The target was a transmembrane protein from Pseudomonas.

Target sequence: MAEEQHRIDQLIYRSHDEDTKLDYFILGATLAICAYLAQTNPYGELGINKETFLLGSLLVFASSAIYGFKRLEAKLILMYDNAKALQIRDPDTRRRKLNELNGRSIERITRLYRIRNRLLFAGLACYLATKVWAAYQNNGWIPVH

Starting minibinder sequence: HKEKEAKKAAKEMQKEGKKGGKELMKDYKKVGKDLADAQSGKVSPSKVFKEIKDLLWKLFIFIQKMLRMIIRINLTLND

Co-folded model of the target and the binder:
């Protein structure tokens, strides 16, 4: 009865709370990578080189961070909109409004999650490839003019 | 002549990149500290949210500036 619904609601709330903590952790880690890349690039070599590719990786990581931030923003807006919808006195209108809000917002939040993760992995792959390539150039393994 | 202008632009890029990189790292450290304090209840979550937004804005401006400098140097070398 009401006890089982309250327990189900608590489990859903705890799951969303842990998901939001993970979102902040990933965002913080991504921003740490961005700050590190911005600070450690030697800058100033001529032409298109490893420094340019590291800036490209920085752009990919920064894009991942923006999508993670937009996901957090979308979750806050959804929580606010649901709270307003629960104040509607007509049960049929309240239910219809809640279904509309949750359907649209959940799809957007899930899309932002996937885009953030894809960009984060792409940035990591690009960064690692650039570092391996630079290490082989320094050791003479990869012929360079 | 053009090679000397490219080297001068590269030195300017190095100065701007190192300055901007240090500033971004400083800003990130502040955001990281405030984020940790917000999770322990010492700082408002709204403040951290705004600080992250501002940091992201500064980061994209920095990246755009640095890429513009690289494009300028590359055009100078190709002419």
């Amino acid at each position: 009865m009401a006890e089982e619904q309250h327990r189900i609601d608590q489990l859903i709330y705890r799951s969303h709370d842990e998901d939001t903590k993970l979102d902040y952790f990933i965002l913080g880690a991504t921003l740490a990578i961005c700050a590190y890349l911005a600070q450690t690039n030697p800058y100033g070599e001529l032409g298109i080189n490893k420094e340019t590719f590291l800036l490209g990786s920085l752009l990919v990581f920064a894009s991942s961070a923006i999508y993670g931030f937009k996901r957090l923003e979308a979750k806050l807006i959804l929580m606010y909109d649901n709270a307003k919808a629960l104040q509607i006195r007509d049960p049929d209108t309240r239910r219809r409004k809640l279904n509309e809000l949750n359907g649209r917002s959940i799809e957007r939040i899930t899309r932002l999650y996937r885009i953030r993760n894809r960009l984060l992995f792409a940035g990591l792959a690009c960064y690692l490839a650039t570092k391996v390539w630079a290490a082989y150039q320094n050791n003479g393994w990869i012929p360079v003019h | 002549h053009k090679e000397k202008e490219a080297k001068k632009a590269a030195k300017e890029m190095q100065k701007e990149g190192k300055k901007g990189g240090k500033e971004l790292m400083k800003d990130y450290k502040k955001v990281g500290k405030d984020l940790a304090d917000a999770q322990s209840g010492k700082v408002s979550p709204s403040k951290v949210f705004k600080e992250i937004k501002d940091l992201l804005w500064k980061l994209f401006i920095f990246i755009q500036k640095m890429l513009r400098m690289i494009i300028r140097i590359n055009l100078t070398l190709n002419d």

All structures and outcomes described here are computed predictions, untested by experiment.

## Step 1: M25I and N74M

M25, in the binder's first helix, lay against target A35 and Q39, while N74, in the second, grazed target G47 and I48. With both mutations, the design ranked far lower, and the starting sequence remained the parent. The variant could not be placed reliably on the target, so no contacts explained the drop. A β-branched isoleucine may have fitted poorly where flexible methionine had been, but neither mutation was tried alone.

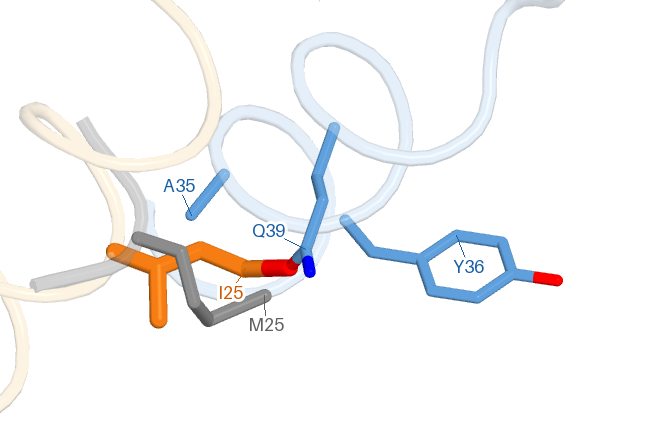
Binder mutation M25I, with the old side chain in gray, the new one in orange, and target A35, Y36 and Q39 in blue. The close-ups each come from a single predicted structure, whose polar contacts are dashed; the text follows the consensus of the predictions, so the two can differ.

## Step 2: Q14E

Binder Q14, in the first helix, rested against target Y43. On mutation to glutamate, predicted affinity decreased sharply, and the change was dropped. E14 made no lasting target contact, and binder M66 and I70 lost target L55 and T52, respectively. Since glutamate and glutamine are nearly the same shape, the likely problem was a negative charge beside a largely nonpolar patch.

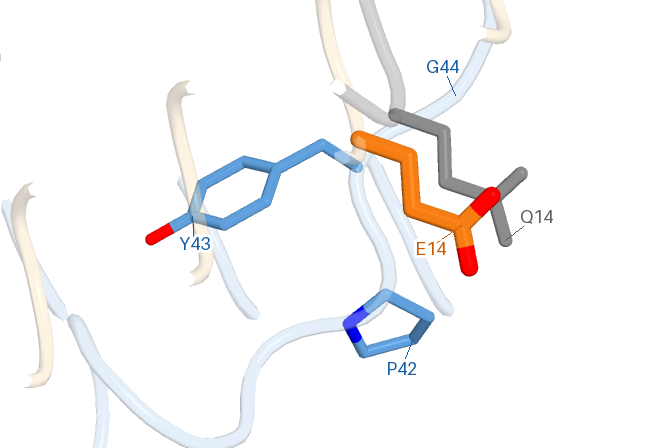
Binder Q14E beside target P42, Y43 and G44.

## Step 3: F60L

Binder F60, in the second helix, contacted target L59 and A62. Computed binding went down with leucine there, so the parent sequence stayed. L60 touched target I66 instead, and binder Y28, L56 and F62 each lost a contact. The smaller side chain probably covered this stretch of target helix less well, at least in the starting sequence.

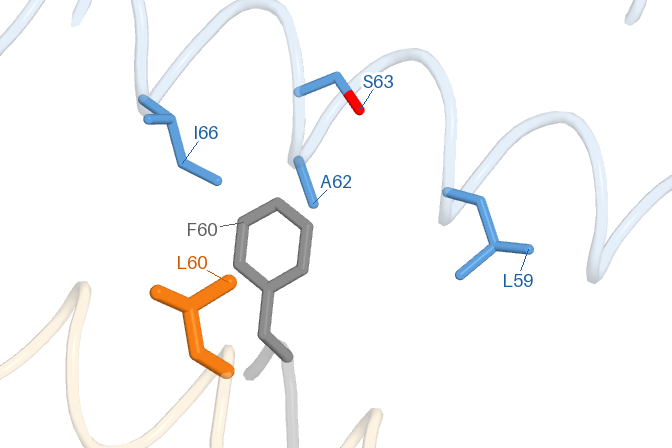
Binder F60L with target L59, A62, S63 and I66.

## Step 4: A6N and L59M

Binder A6, early in the first helix, only brushed target L46, whereas binder L59, in the second, sat between target C34 and A62. Predicted binding was reduced, and neither mutation was kept. N6 remained marginal, while M59 held C34 but exchanged A62 for target L31. Leucine may have bridged the two target helices better, although asparagine's weaker helix preference could also have contributed.

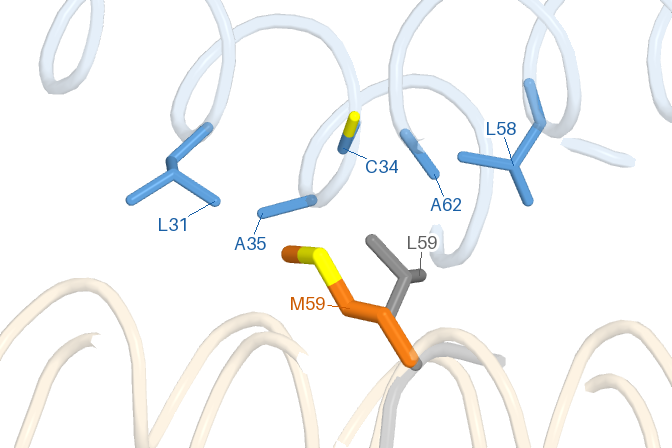
Binder L59M among target L31, C34, A35, L58 and A62.

## Step 5: L77M

Near the end of the second helix, binder L77 made only glancing contact with target loop residues L46 and G47. The methionine variant ranked lower and was set aside. M77 actually lay more fully against L46, so the contacts did not explain the result.

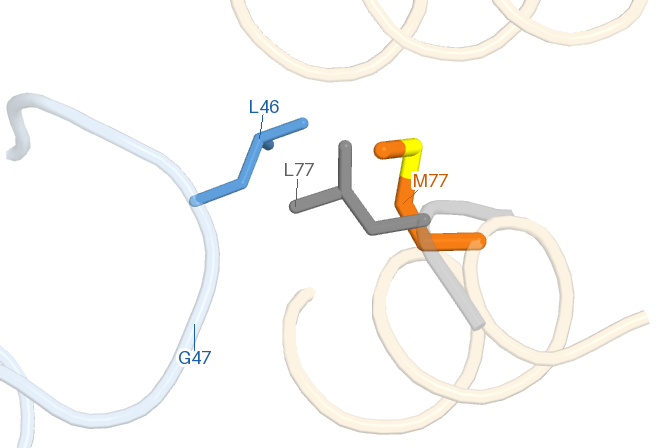
Binder L77M near target L46 and G47.

## Step 6: M13Y

Binder M13, in the first helix, skimmed target Y43 and G44. With tyrosine in its place, predicted affinity increased, and this variant became the parent sequence. Y13 settled against target Y43 and L46, while binder I70 and I73 reached target G47 and L46, respectively. The broad aromatic ring plausibly gave this loop a firmer surface to rest on, outweighing the loss of binder F62's contact with target A38 and binder M66's with target L55.

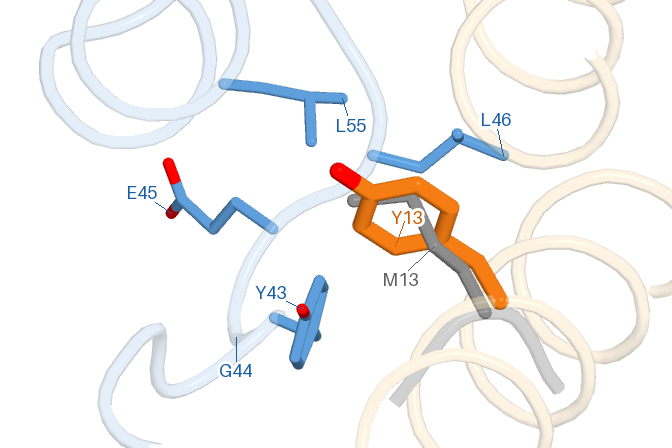
Binder M13Y with target Y43, G44, E45, L46 and L55.

## Step 7: Y13D and Q14W

These neighboring binder residues both touched target Y43, and Y13 also met target L46. Computed binding went down steeply, and the parent sequence was retained. W14 lay against target P42 and Y43, but D13 found no stable partner, and binder I70 and I73 lost their contacts with target G47 and L46. Replacing a ring with a short, charged side chain probably undid the packing around the loop, though the bulky tryptophan may have shared the blame.

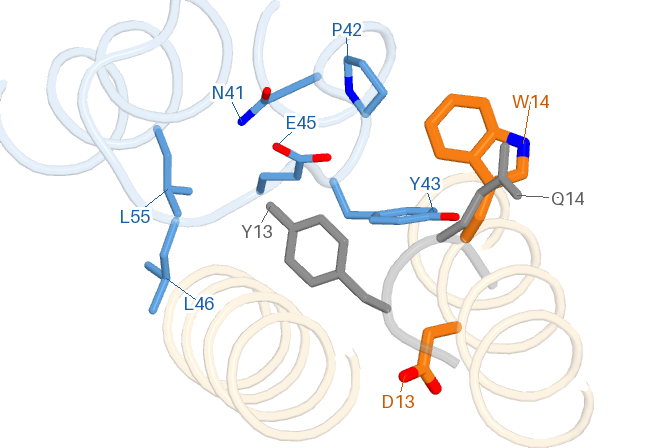
Binder Y13D and Q14W with target N41, P42, Y43, E45, L46 and L55.

## Step 8: M25Q and F62L

Binder M25 contacted target A35 and Q39, and F62, in the second helix, leaned on target Y43. The double mutant ranked far lower and was discarded. Q25 kept methionine's partners and added a hydrogen bond to the backbone of target Y36. L62 only grazed target A38, and binder Y13 lost target L46. The new hydrogen bond apparently could not make up for a more polar residue at 25, the missing ring at 62, or both.

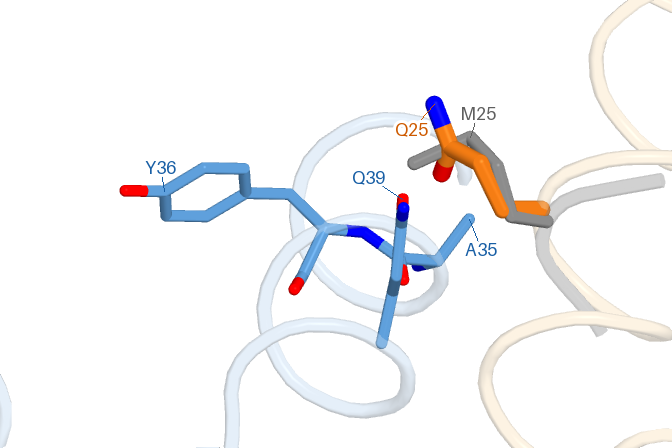
Binder M25Q beside target A35, Y36 and Q39.

## Step 9: G17L

Binder G17, in the first helix, lay just within reach of target A38 and Y43. Predicted binding was essentially unchanged by leucine, which was not adopted. L17 met Y43, and binder Q14 and K18 gained contacts with the same loop, but binder Y13 lost both Y43 and L46. The added bulk seemed to trade one way of holding the loop for another.

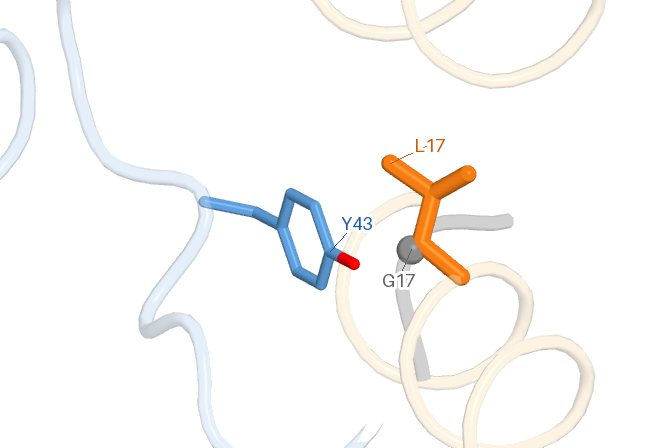
Binder G17L next to target Y43.

## Step 10: F60L and L67M

In the parent's second helix, F60 spanned target L59, A62 and I66, and L67 touched target L55. The variant ranked about level, leaving the parent sequence in place. L60 retained only I66, while M67 reached both L55 and L59 of the target. Methionine may have covered surface that F60 had vacated, but Y13 was also present now, so the difference from step 3 could not be assigned to L67M.

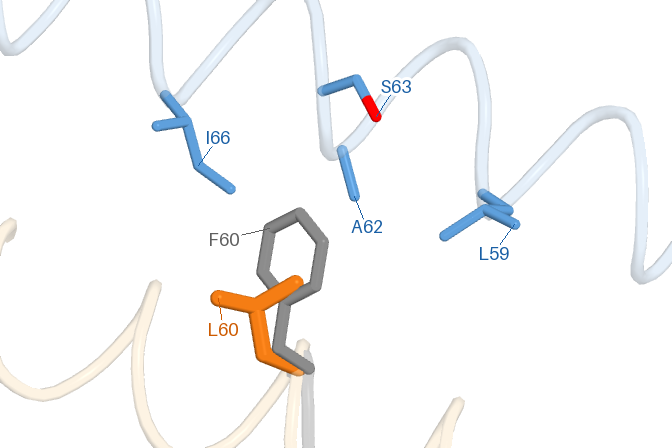
Binder F60L facing target L59, A62, S63 and I66.

## Step 11: F60L and F62R

This step replaced two binder rings: F60, against target L59, A62 and I66, and F62, against target Y43. Computed binding held roughly steady, and neither mutation was carried forward. L60 again contacted only I66. R62 hydrogen-bonded to Y43, and further hydrogen bonds joined binder Q14 to the target P42 backbone and the binder G17 backbone to Y43. These polar interactions may have offset the lost nonpolar contact.

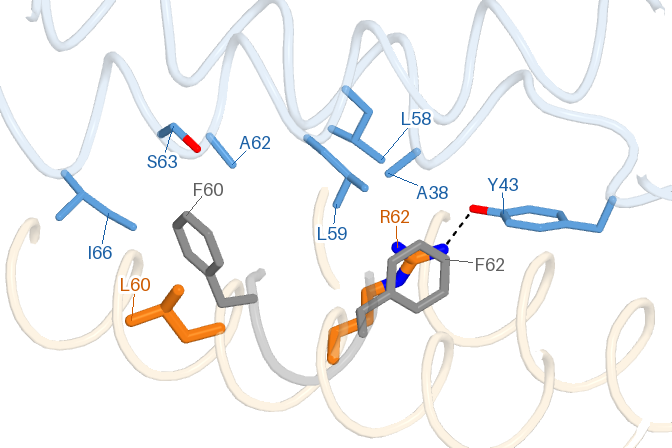
Binder F60L and F62R with target A38, Y43, L58, L59, A62, S63 and I66.

## Step 12: F60M and I73V

Binder F60 covered target L59, A62 and I66, while I73, farther along the second helix, touched target L46. Predicted affinity stayed about the same, and the parent sequence was kept. M60 met only I66, and V73 still reached L46 despite its smaller size. Together with steps 10 and 11, this suggested that the ring at 60 was dispensable in this parent.

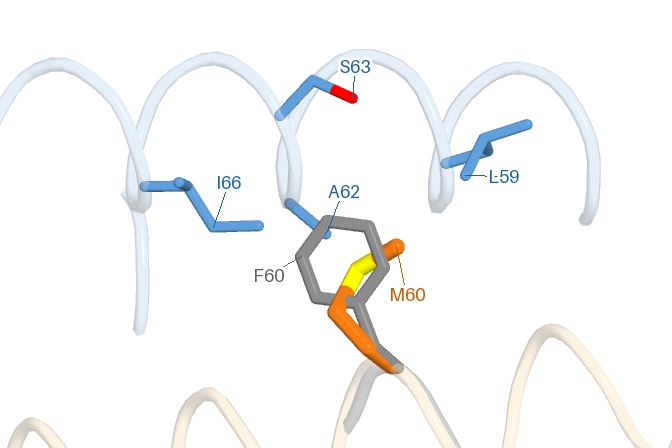
Binder F60M near target L59, A62, S63 and I66.

## Step 13: A38M and L56M

Binder A38, late in the first helix, had no consistent target contact. Binder L56, in the second, sat among target L31, A65, I66 and F69. Predicted binding was improved, and both mutations joined Y13 in the parent sequence.

M38 reached target Y24, and M56 kept all of leucine's partners. Binder Q14 and K18 also engaged target P42, although binder F60 lost target L59 and A62. Extra nonpolar contact with the Y24 ring was a plausible cause, but a flexible methionine might also have fitted better at 56, and no variant separated the two.

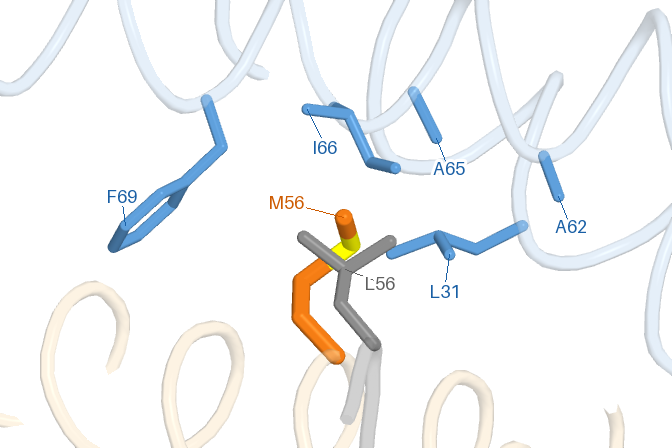
Binder L56M among target L31, A62, A65, I66 and F69.

## Step 14: Q39M and F49L

Binder Q39, in the first helix, hydrogen-bonded to the backbone of target K21, and F49, early in the second, covered target F69, L72, E73 and L76. Computed binding scarcely moved, so the parent sequence stood. M39 gave up the hydrogen bond but lay against target K21 and Y24. L49 kept F69 and L72 and gained Y24, while losing E73 and L76. Gains around Y24 may have balanced the losses.

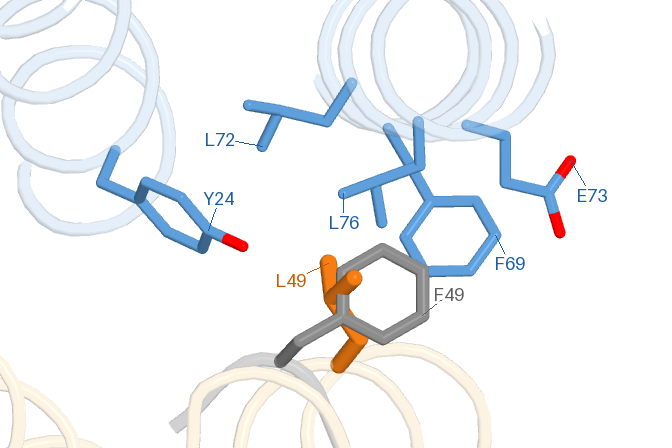
Binder F49L with target Y24, F69, L72, E73 and L76.

## Step 15: F49Y and M56F

Both binder residues touched target F69, with F49 also meeting L72, E73 and L76, and M56 meeting L31, A65 and I66. Predicted affinity decreased, and the pair was rejected. Y49 retained only F69 and L76. F56 added target L27, but nearby binder L59 lost target A62. The hydroxyl at 49 may have suited the mostly nonpolar surface poorly, or the rigid ring at 56 may have crowded its neighbors.

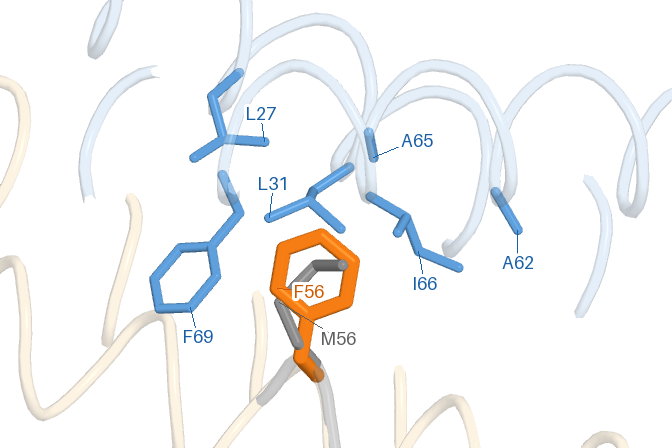
Binder M56F among target L27, L31, A62, A65, I66 and F69.

## Step 16: G21R and L35W

In the binder's first helix, G21 lightly touched target A35, A38 and Q39, and L35 rested on target Y24 and G28. The variant ranked far lower and was not kept. No dependable arrangement of the complex emerged, so its contacts were unknown. Both mutations put much larger side chains opposite small target residues, and either could have forced the helices apart.

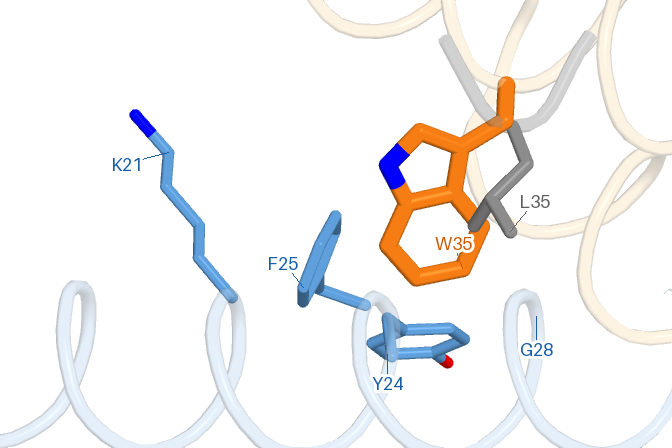
Binder L35W, overlaid on the parent's pose, with target K21, Y24, F25 and G28.

## The final design and what the target favors

The best design was the parent sequence from step 13, carrying M13Y, A38M and L56M. It ranked far higher than the start, and its interface was predicted with confidence.

Final sequence: HKEKEAKKAAKEYQKEGKKGGKELMKDYKKVGKDLADMQSGKVSPSKVFKEIKDLMWKLFIFIQKMLRMIIRINLTLND

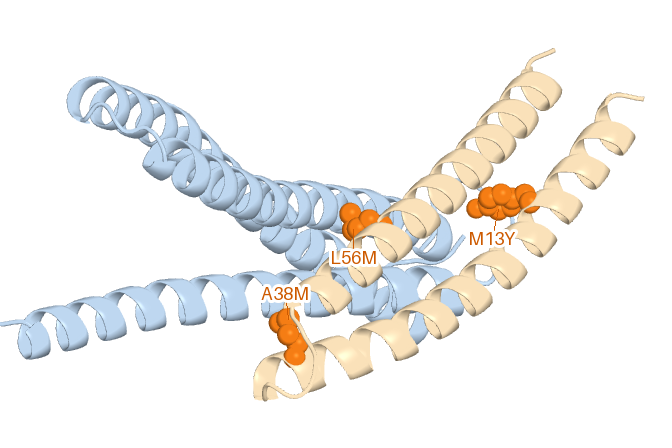
The whole final complex, with the target in pale blue, the binder in pale orange, and the side chains changed by M13Y, A38M and L56M as orange spheres.

The predictions favored a long, mostly nonpolar binder face laid across the target's helices. Binder M25 and Y28 covered the region around target A35, with Y28 hydrogen-bonding to the backbone of target G28. Binder F49, I52, M56 and L59 covered the surface running from target L76 past F69 to C34. Methionines at 38 and 56 were favored as a pair, the first extending the interface at target Y24.

At the target's P42–L46 loop, single mutations gave the clearest preferences: an aromatic tyrosine at binder position 13 and a neutral glutamine over glutamate at 14. Binder position 60 accepted leucine or methionine in double mutants that already had Y13, and arginine at 62 and leucine at 49 were likewise tolerated in combination.

The predictions argued against acidic residues facing target Y43. Less certainly, because the mutations came in pairs, they also disfavored replacing binder M25 or L59, adding bulk at binder positions 21 and 35, and combining Y49 with F56. An added contact or hydrogen bond was not enough by itself to raise predicted affinity.